Student: The target is a bacterial ArsC family transcriptional regulator.

Its sequence is: MLFICYPKCTTCQKARKWLEEHKMQYTERNIATNNPTYEELKTWHEKSGLPLKRFFNTSGMIYREMQLKDKLPSMSEEEQLKLLATDGMLVKRPILITEDKVLVGFKEADWDTLERSLQG

The starting minibinder is: SKKKKEELDDKVDDIFYDFMNYLYNFVDDIAKIVKNPKKAEEFKKYFYDLFDIYGQDFELKLEELVIKLN

Co-folded model of the target and the binder:
Amino acid sequence: MLFICYPKCTTCQKARKWLEEHKMQYTERNIATNNPTYEELKTWHEKSGLPLKRFFNTSGMIYREMQLKDKLPSMSEEEQLKLLATDGMLVKRPILITEDKVLVGFKEADWDTLERSLQG
Amino acid sequence: SKKKKEELDDKVDDIFYDFMNYLYNFVDDIAKIVKNPKKAEEFKKYFYDLFDIYGQDFELKLEELVIKLN
Repeated sequence: MLFICYPKCTTCQKARKWLEEHKMQYTERNIATNNPTYEELKTWHEKSGLPLKRFFNTSGMIYREMQLKDKLPSMSEEEQLKLLATDGMLVKRPILITEDKVLVGFKEADWDTLERSLQG
Repeated sequence: SKKKKEELDDKVDDIFYDFMNYLYNFVDDIAKIVKNPKKAEEFKKYFYDLFDIYGQDFELKLEELVIKLN
């Protein structure tokens, strides 16, 4: 599985600890230095089943500076995906990509559910 | 329900966005006390980096507790 994270982020550090404690096999990718591409984000969004707004780092400085809370409702999905691809710090982290699922943000209950589905 | 949990998460995220915007403005206002423009920008960057480091974790805890209490 692929683990997309910002190494300094405490949420990402907690998610990495969860992966290690549960003995998951994963490849780590730094979202800041190797940011997601448009095609990756498009595929991950489709696989996640989540609204695209969940892929935005809404607590981040870039989201604030661009006034995206007000602008997102008027943007197409294509425009939003292109925007997310411009800067990894705009993207919500961590992201966990498996064969069947994409999880956005670290919600421990969702990650525990994923683990159970992998063991069954 | 999953739909109810998502609605609660969205409400917390909306309130948290306003809180974070206030914190950014607060830091910007304090930075105005710093006369040297370059050092003022370094001051702001220090706190913006802290918000990037810790902000999501704080929001996550709020979302978890709000769901648990409902």

Tutor: Every structure and every effect on binding discussed here is predicted by computer rather than measured.

Student: What happens when the binder takes N21Q+Q56N?

Tutor: The modelled interface improves, and this mutant becomes the running best. In the binder's first helix, Q21 keeps the hydrogen bond to target R64 and also packs against it. In the second helix, the shorter N56 gives up packing on target K92 and R93, but hydrogen-bonds to target S59 as well as N57. Either mutation could be responsible.

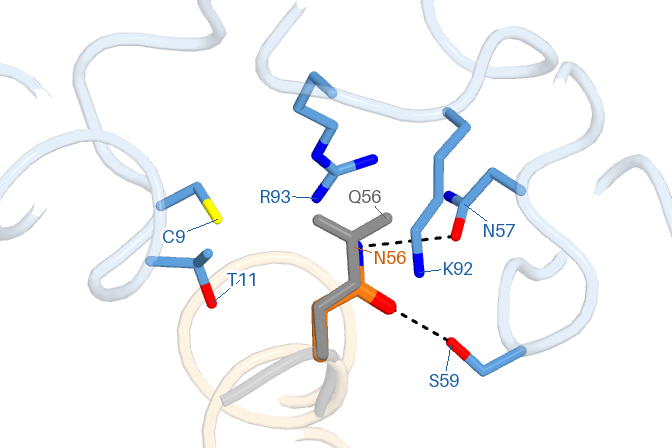
Q56N, with the old side chain in gray, the new one in orange, and target residues including N57, S59, K92 and R93 in blue. Throughout, dashed lines are the polar contacts of just the one model drawn; the discussion ignores those that don't recur across predictions.

Student: With those carried forward, what does Y17R+D28T do?

Tutor: This mutant is expected to be a weaker binder. Binder Y17 lies against target Y63 and K69, whereas arginine touches Y63 and T58. Binder T28 cannot replace the salt bridge from D28 to target R64, and binder D14 loses its bridge to target K69. Both mutations make the helix more positive, which may suit this basic surface poorly.

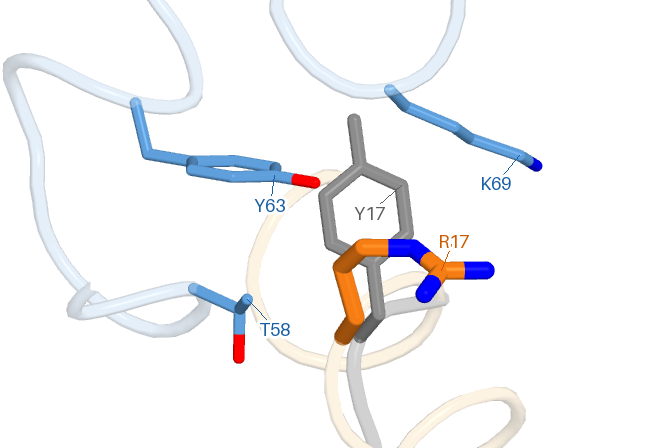
Y17R beside target T58, Y63 and K69.

Student: How about D9N+N56D?

Tutor: The modelled interface deteriorates. Neutral N9 only grazes target K107, where D9 makes a salt bridge. Binder D56 gains a bridge to target R93 but drops the hydrogen bonds to N57 and S59. Polar links to target R54, T58 and R64 also disappear, so the new charge pair apparently does not cover the losses.

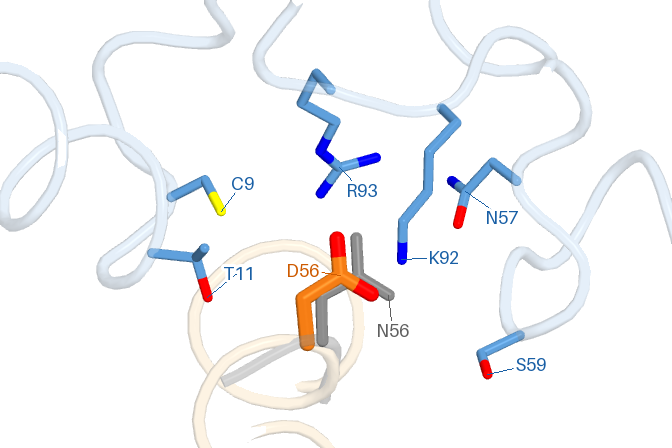
N56D among target N57, S59, K92 and R93.

Student: What comes of D13L+Y24L?

Tutor: A much weaker binder is expected. Binder Y24 hydrogen-bonds to the backbone of target S59 and M61 while resting against G60, M61 and R64. Leucine retains some of that packing but has no hydroxyl for the bonds. Binder L13 likewise trades a hydrogen bond to target T58 for packing on R54. The lost polar contacts are a plausible cause, though the two mutations cannot be separated here.

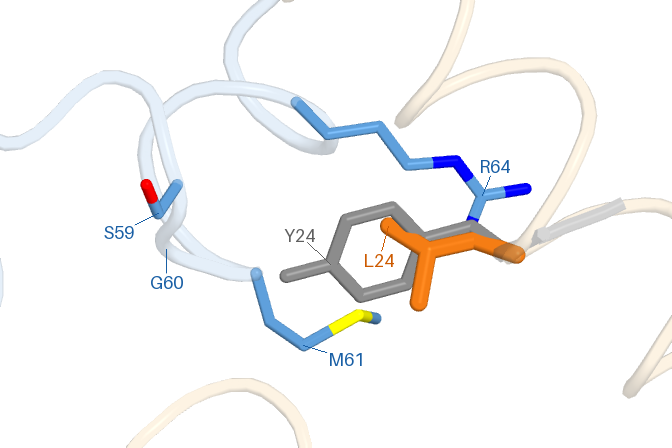
Y24L with target S59, G60, M61 and R64.

Student: And D52L+I53M, in the second helix?

Tutor: The modelled interface deteriorates. Both positions keep their packing, on target M89 and K8 respectively, and their backbone hydrogen bonds with target R93 and T10. Elsewhere, packing is gained at target K107 and lost between binder D57 and target T10. These contacts do not really explain the result.

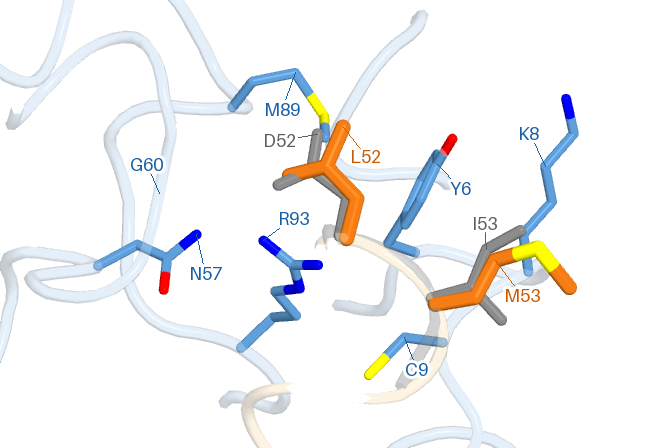
D52L+I53M near target K8, M89 and R93.

Student: How does Q21L+N25D fare?

Tutor: It is expected to bind more weakly than the running best. Both positions face target R64. Leucine still packs there but cannot hydrogen-bond through its side chain, while aspartate turns the hydrogen bond from binder N25 into a salt bridge. Adding an acid beside an arginine is no guarantee of a gain.

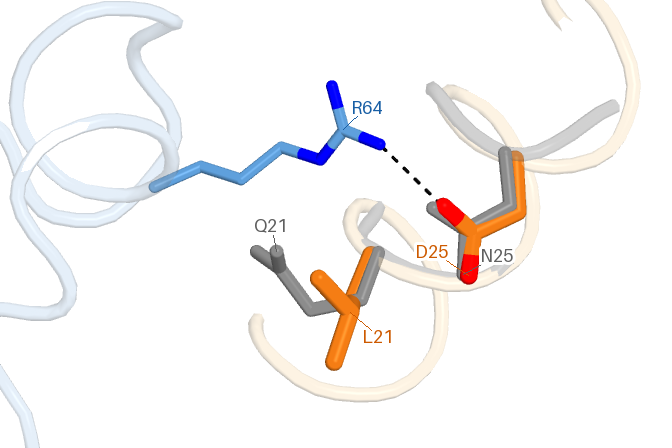
Q21L+N25D around target R64.

Student: What is predicted for Y17W+N56E?

Tutor: The modelled interface deteriorates sharply. Binder W17 touches target Y63 and K69, just as tyrosine does. Binder E56 reaches target K92 and R93 with salt bridges but abandons the hydrogen bonds to N57 and S59. The longer acid may fit poorly, or the larger ring may carry a cost that its contacts do not reveal.

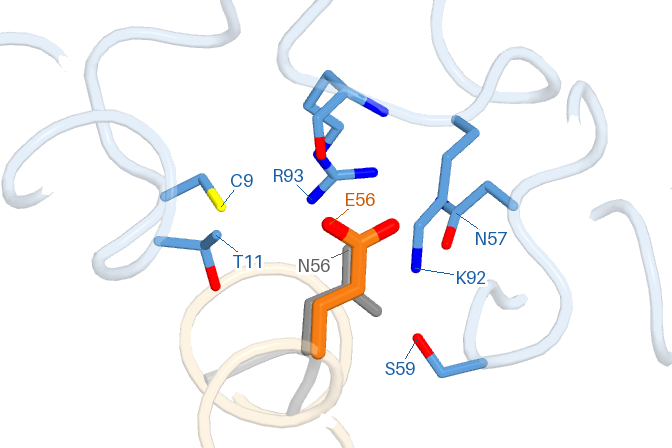
N56E with target N57, S59, K92 and R93.

Student: Where does Y24L+D28Q lead?

Tutor: This mutant is expected to be a far weaker binder. Its placement on the target is too uncertain to describe any new contacts. It removes both the tyrosine that bonds to the backbone of target S59 and M61 and the charge paired with target R64. A second large decline involving Y24L suggests that the tyrosine matters, though neither mutant isolates it.

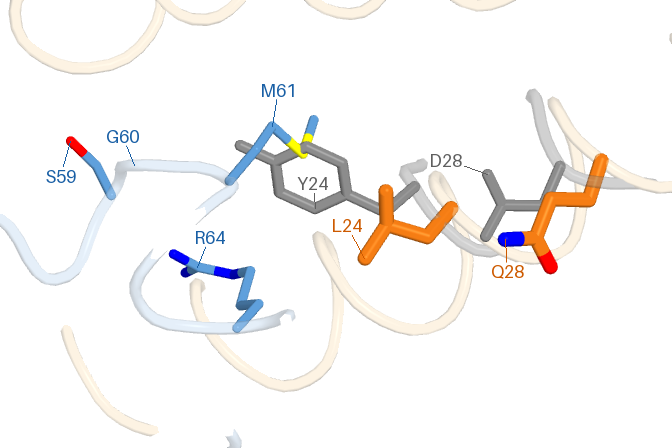
Y24L+D28Q shown with target S59, G60, M61 and R64.

Student: What about I15P+Q21D?

Tutor: Here the modelled interface deteriorates. Binder D21 forms a salt bridge with target R64 in place of glutamine's hydrogen bond and packing. Binder position 15 has no lasting target contact either way, but proline lacks a backbone amide hydrogen and may disturb the first helix. Contacts shift elsewhere too, with binder D13 losing its bond to target T58 and binder D52 leaving target M89.

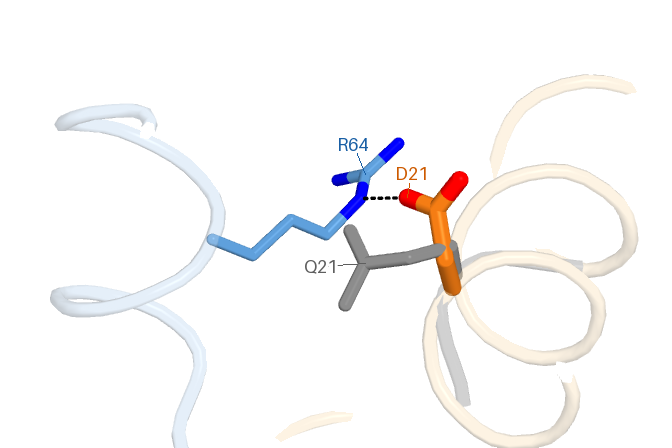
Q21D next to target R64.

Student: What do K5E+N36S+I53K+N56D do together?

Tutor: The modelled interface is essentially unchanged, so the running best stays. Binder positions 5 and 36 make no consistent contact before or after. Binder K53 keeps the backbone hydrogen bonds with target T10 and shifts its packing from target K8 to T10. Binder D56 bridges to target R93 and this time retains the bond to S59, so aspartate can be tolerated in some combinations.

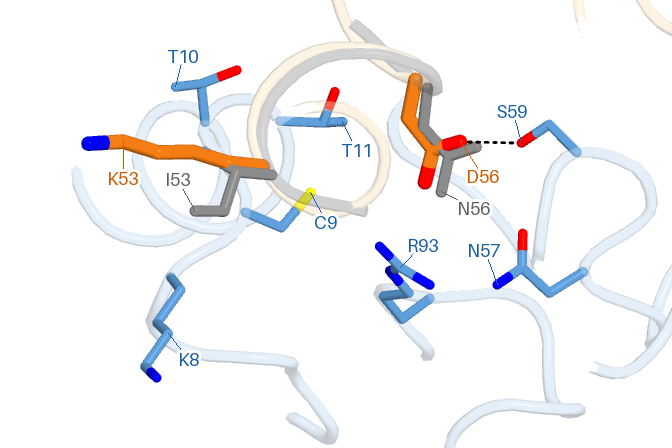
N56D+I53K with target K8, T10, N57, S59 and R93.

Student: And if the mutations are Y17W+N56H?

Tutor: That is expected to give a much weaker binder. Binder W17 again keeps tyrosine's partners. Binder H56 bonds to target N57 and leans on K92, but loses S59, while binder F16 and Y24 lose packing on target S59 and G60 respectively. The fit along that target loop may be disturbed. Both Y17W mutants also change position 56, so the blame remains unassigned.

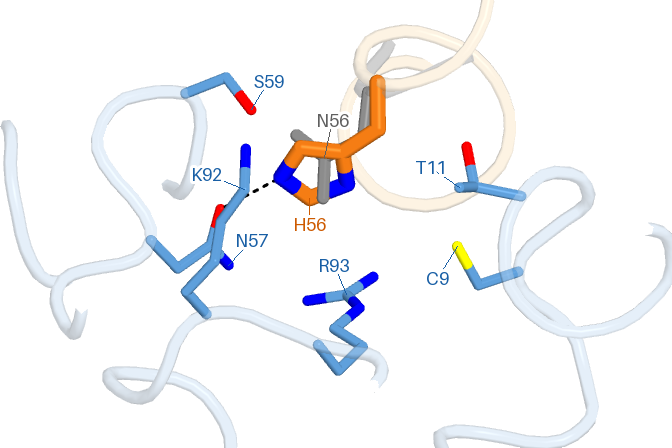
N56H near target N57, S59 and K92.

Student: How does D9E+Y17F compare?

Tutor: Predicted binding is about the same, and neither mutation is kept. Binder F17 still lies against target Y63 and K69, suggesting that the hydroxyl at this position is dispensable. The longer E9 bridges to both target R54 and K107, while binder E63 loses its own bridge to K107.

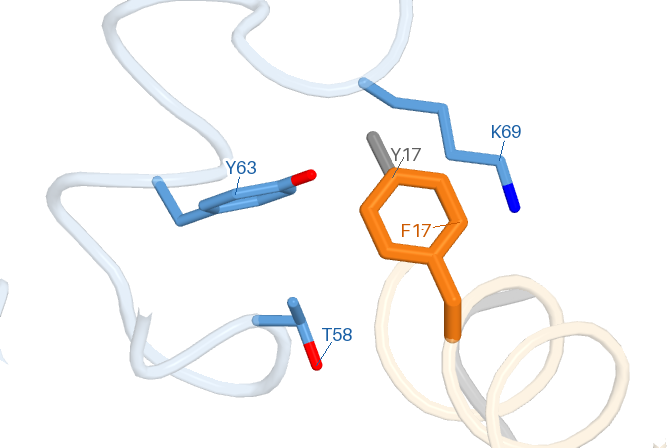
Y17F alongside target T58, Y63 and K69.

Student: What is the effect of E6L+D18Y?

Tutor: This mutant is expected to be a stronger binder and becomes the running best. Binder E6 only brushes target R54, whereas L6 makes a backbone hydrogen bond with it. Binder D18 has no stable contact at this stage, but Y18 packs on target K69. Binder L60 also gains packing on target K107, although Q21 loses its hydrogen bond to target R64. Neither mutation can take sole credit.

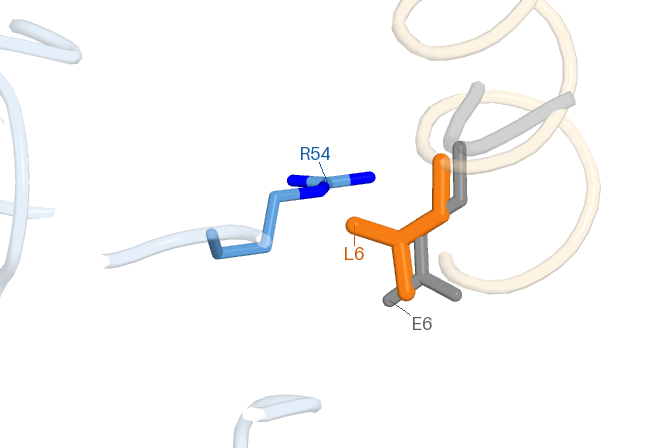
E6L beside target R54.

Student: On that background, what does D9E+N25D do?

Tutor: The modelled interface holds roughly level, leaving the running best in place. Binder E9 again spans target R54 and K107, binder D25 swaps a hydrogen bond to target R64 for a salt bridge, and binder K5 pairs with target D110. The extra bridges bring no clear benefit, perhaps because charged groups must shed water to pair.

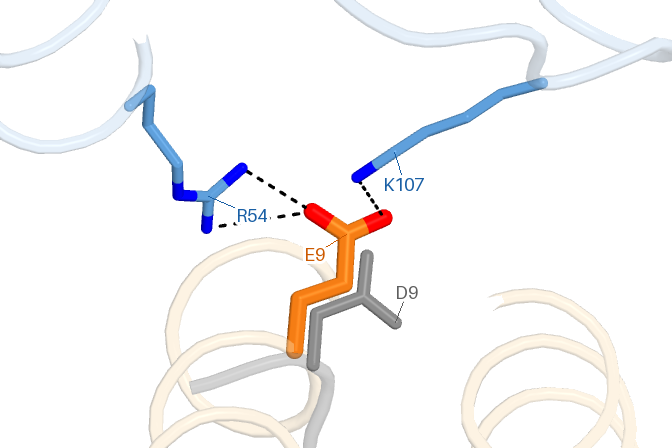
D9E with target R54 and K107.

Student: What about D9E+K11Q+I53K+G55A?

Tutor: The modelled interface improves, and all four mutations enter the running best. Binder E9 adds the bridge to target R54, and binder K53 moves its packing from target K8 to T10 with its backbone bonds intact. Binder Q11 makes no steady contact and A55 only skims target S59, though alanine may stabilize the helix relative to glycine. Bridges appear to target D110 and K92, while the bond to T58 goes. D9E and I53K each occur in earlier neutral mutants, so the source of the gain is uncertain.

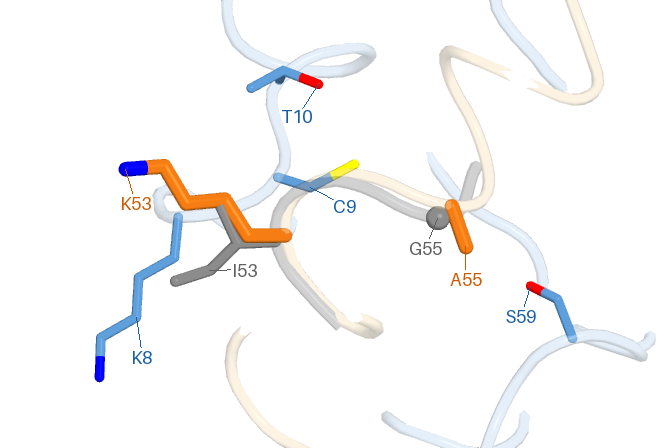
I53K+G55A near target K8, C9, T10 and S59.

Student: How does D10W+Y17E+K53Q+N56E turn out?

Tutor: It is expected to be a weaker binder. Binder W10 replaces a salt bridge to target R54 with packing on P51 and R54. Binder E17 lacks the ring but bonds to target Y63 and bridges to the target's own K53. Binder Q53 shifts its packing back to target K8, and E56 again forfeits the bonds to target N57 and S59 while bridging to K92. That echoes the earlier N56E mutant, but binder L6 and E9 also lose polar links to target R54.

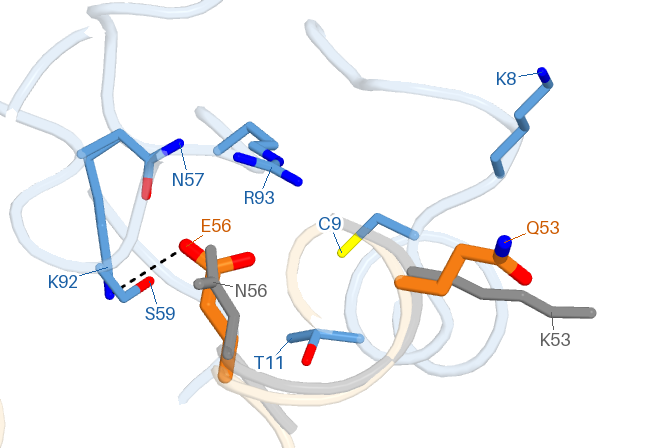
N56E+K53Q among target K8, T11, N57, S59 and K92.

Student: What follows from Y17E+Y24Q+L60I+E63D?

Tutor: The modelled interface deteriorates greatly. Binder Q24 keeps the bond to the backbone of target S59 but loses the one to M61 and the packing on G60. Binder I60 touches target K107 but no longer F106, D63 preserves the bridge to target K107, and E17 behaves as in the previous mutant. Binder N56 also loses its bond to target N57. Once more, a large decline accompanies the replacement of Y24.

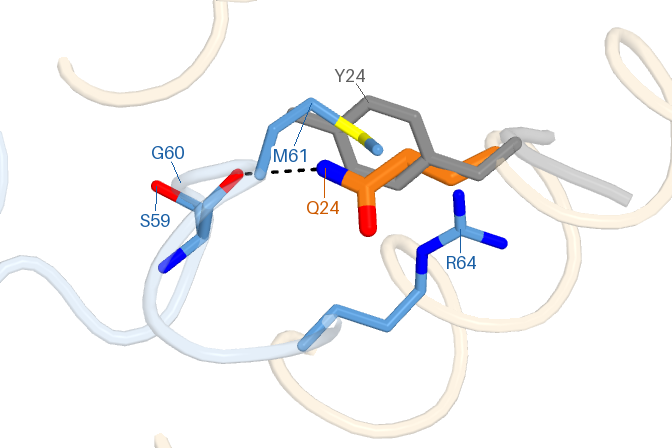
Y24Q beside target S59, G60, M61 and R64.

Student: And K5R+E9W?

Tutor: Weaker binding is expected. Binder R5 keeps the salt bridge to target D110. Binder W9 packs on target R54 and K107 but cannot pair with their charges as glutamate does. That loss seems the likelier cause, even though binder D13 regains its hydrogen bond to target T58.

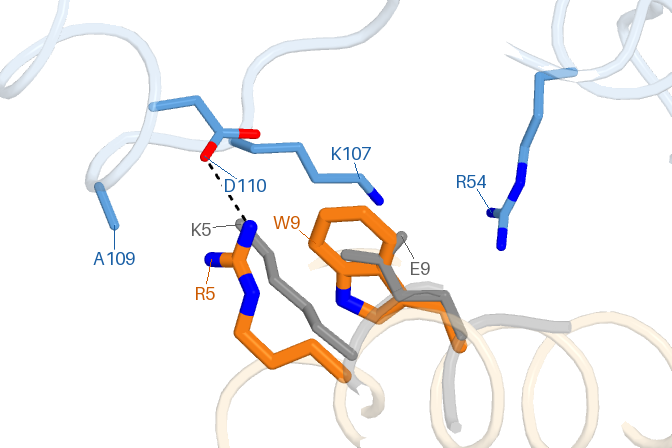
E9W+K5R with target R54, K107 and D110.

Student: Which design is best overall?

Tutor: It is the one carrying E6L+D9E+K11Q+D18Y+N21Q+I53K+G55A+Q56N. Its interface is predicted with confidence, and it is expected to be a much stronger binder than the starting design.

Its sequence is: SKKKKLELEDQVDDIFYYFMQYLYNFVDDIAKIVKNPKKAEEFKKYFYDLFDKYANDFELKLEELVIKLN

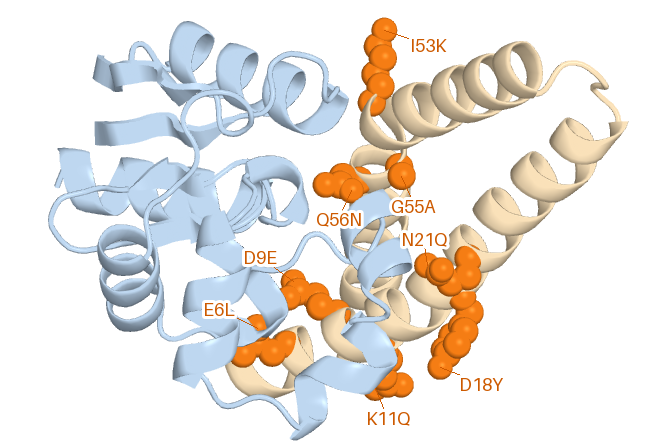
The whole final complex, with the target in pale blue, the binder in pale orange and the side chains that differ from the start as orange spheres.

Student: So what does this target want from a binder?

Tutor: The predictions favor a close hydrogen-bonding fit along target N57 to M61. That means tyrosine at binder position 24, combining ring packing with bonds to the target backbone, and a short amide at 56, reaching target N57 and S59. Binder position 17 suits tyrosine or phenylalanine against target Y63 and K69. Binder position 53 holds target T10 through backbone bonds that survive several side chains, while binder L60 covers target F106 and K107.

Around these, the predictions favor acids at binder positions 9, 10 and 28, facing target K107, R54 and R64, although additional salt bridges do not reliably help. They argue against replacing binder Y24, putting glutamate or histidine at 56, tryptophan or a charged residue at 17, or proline in the first helix, and against removing those acids. Since every mutant combines mutations, these preferences remain inferences.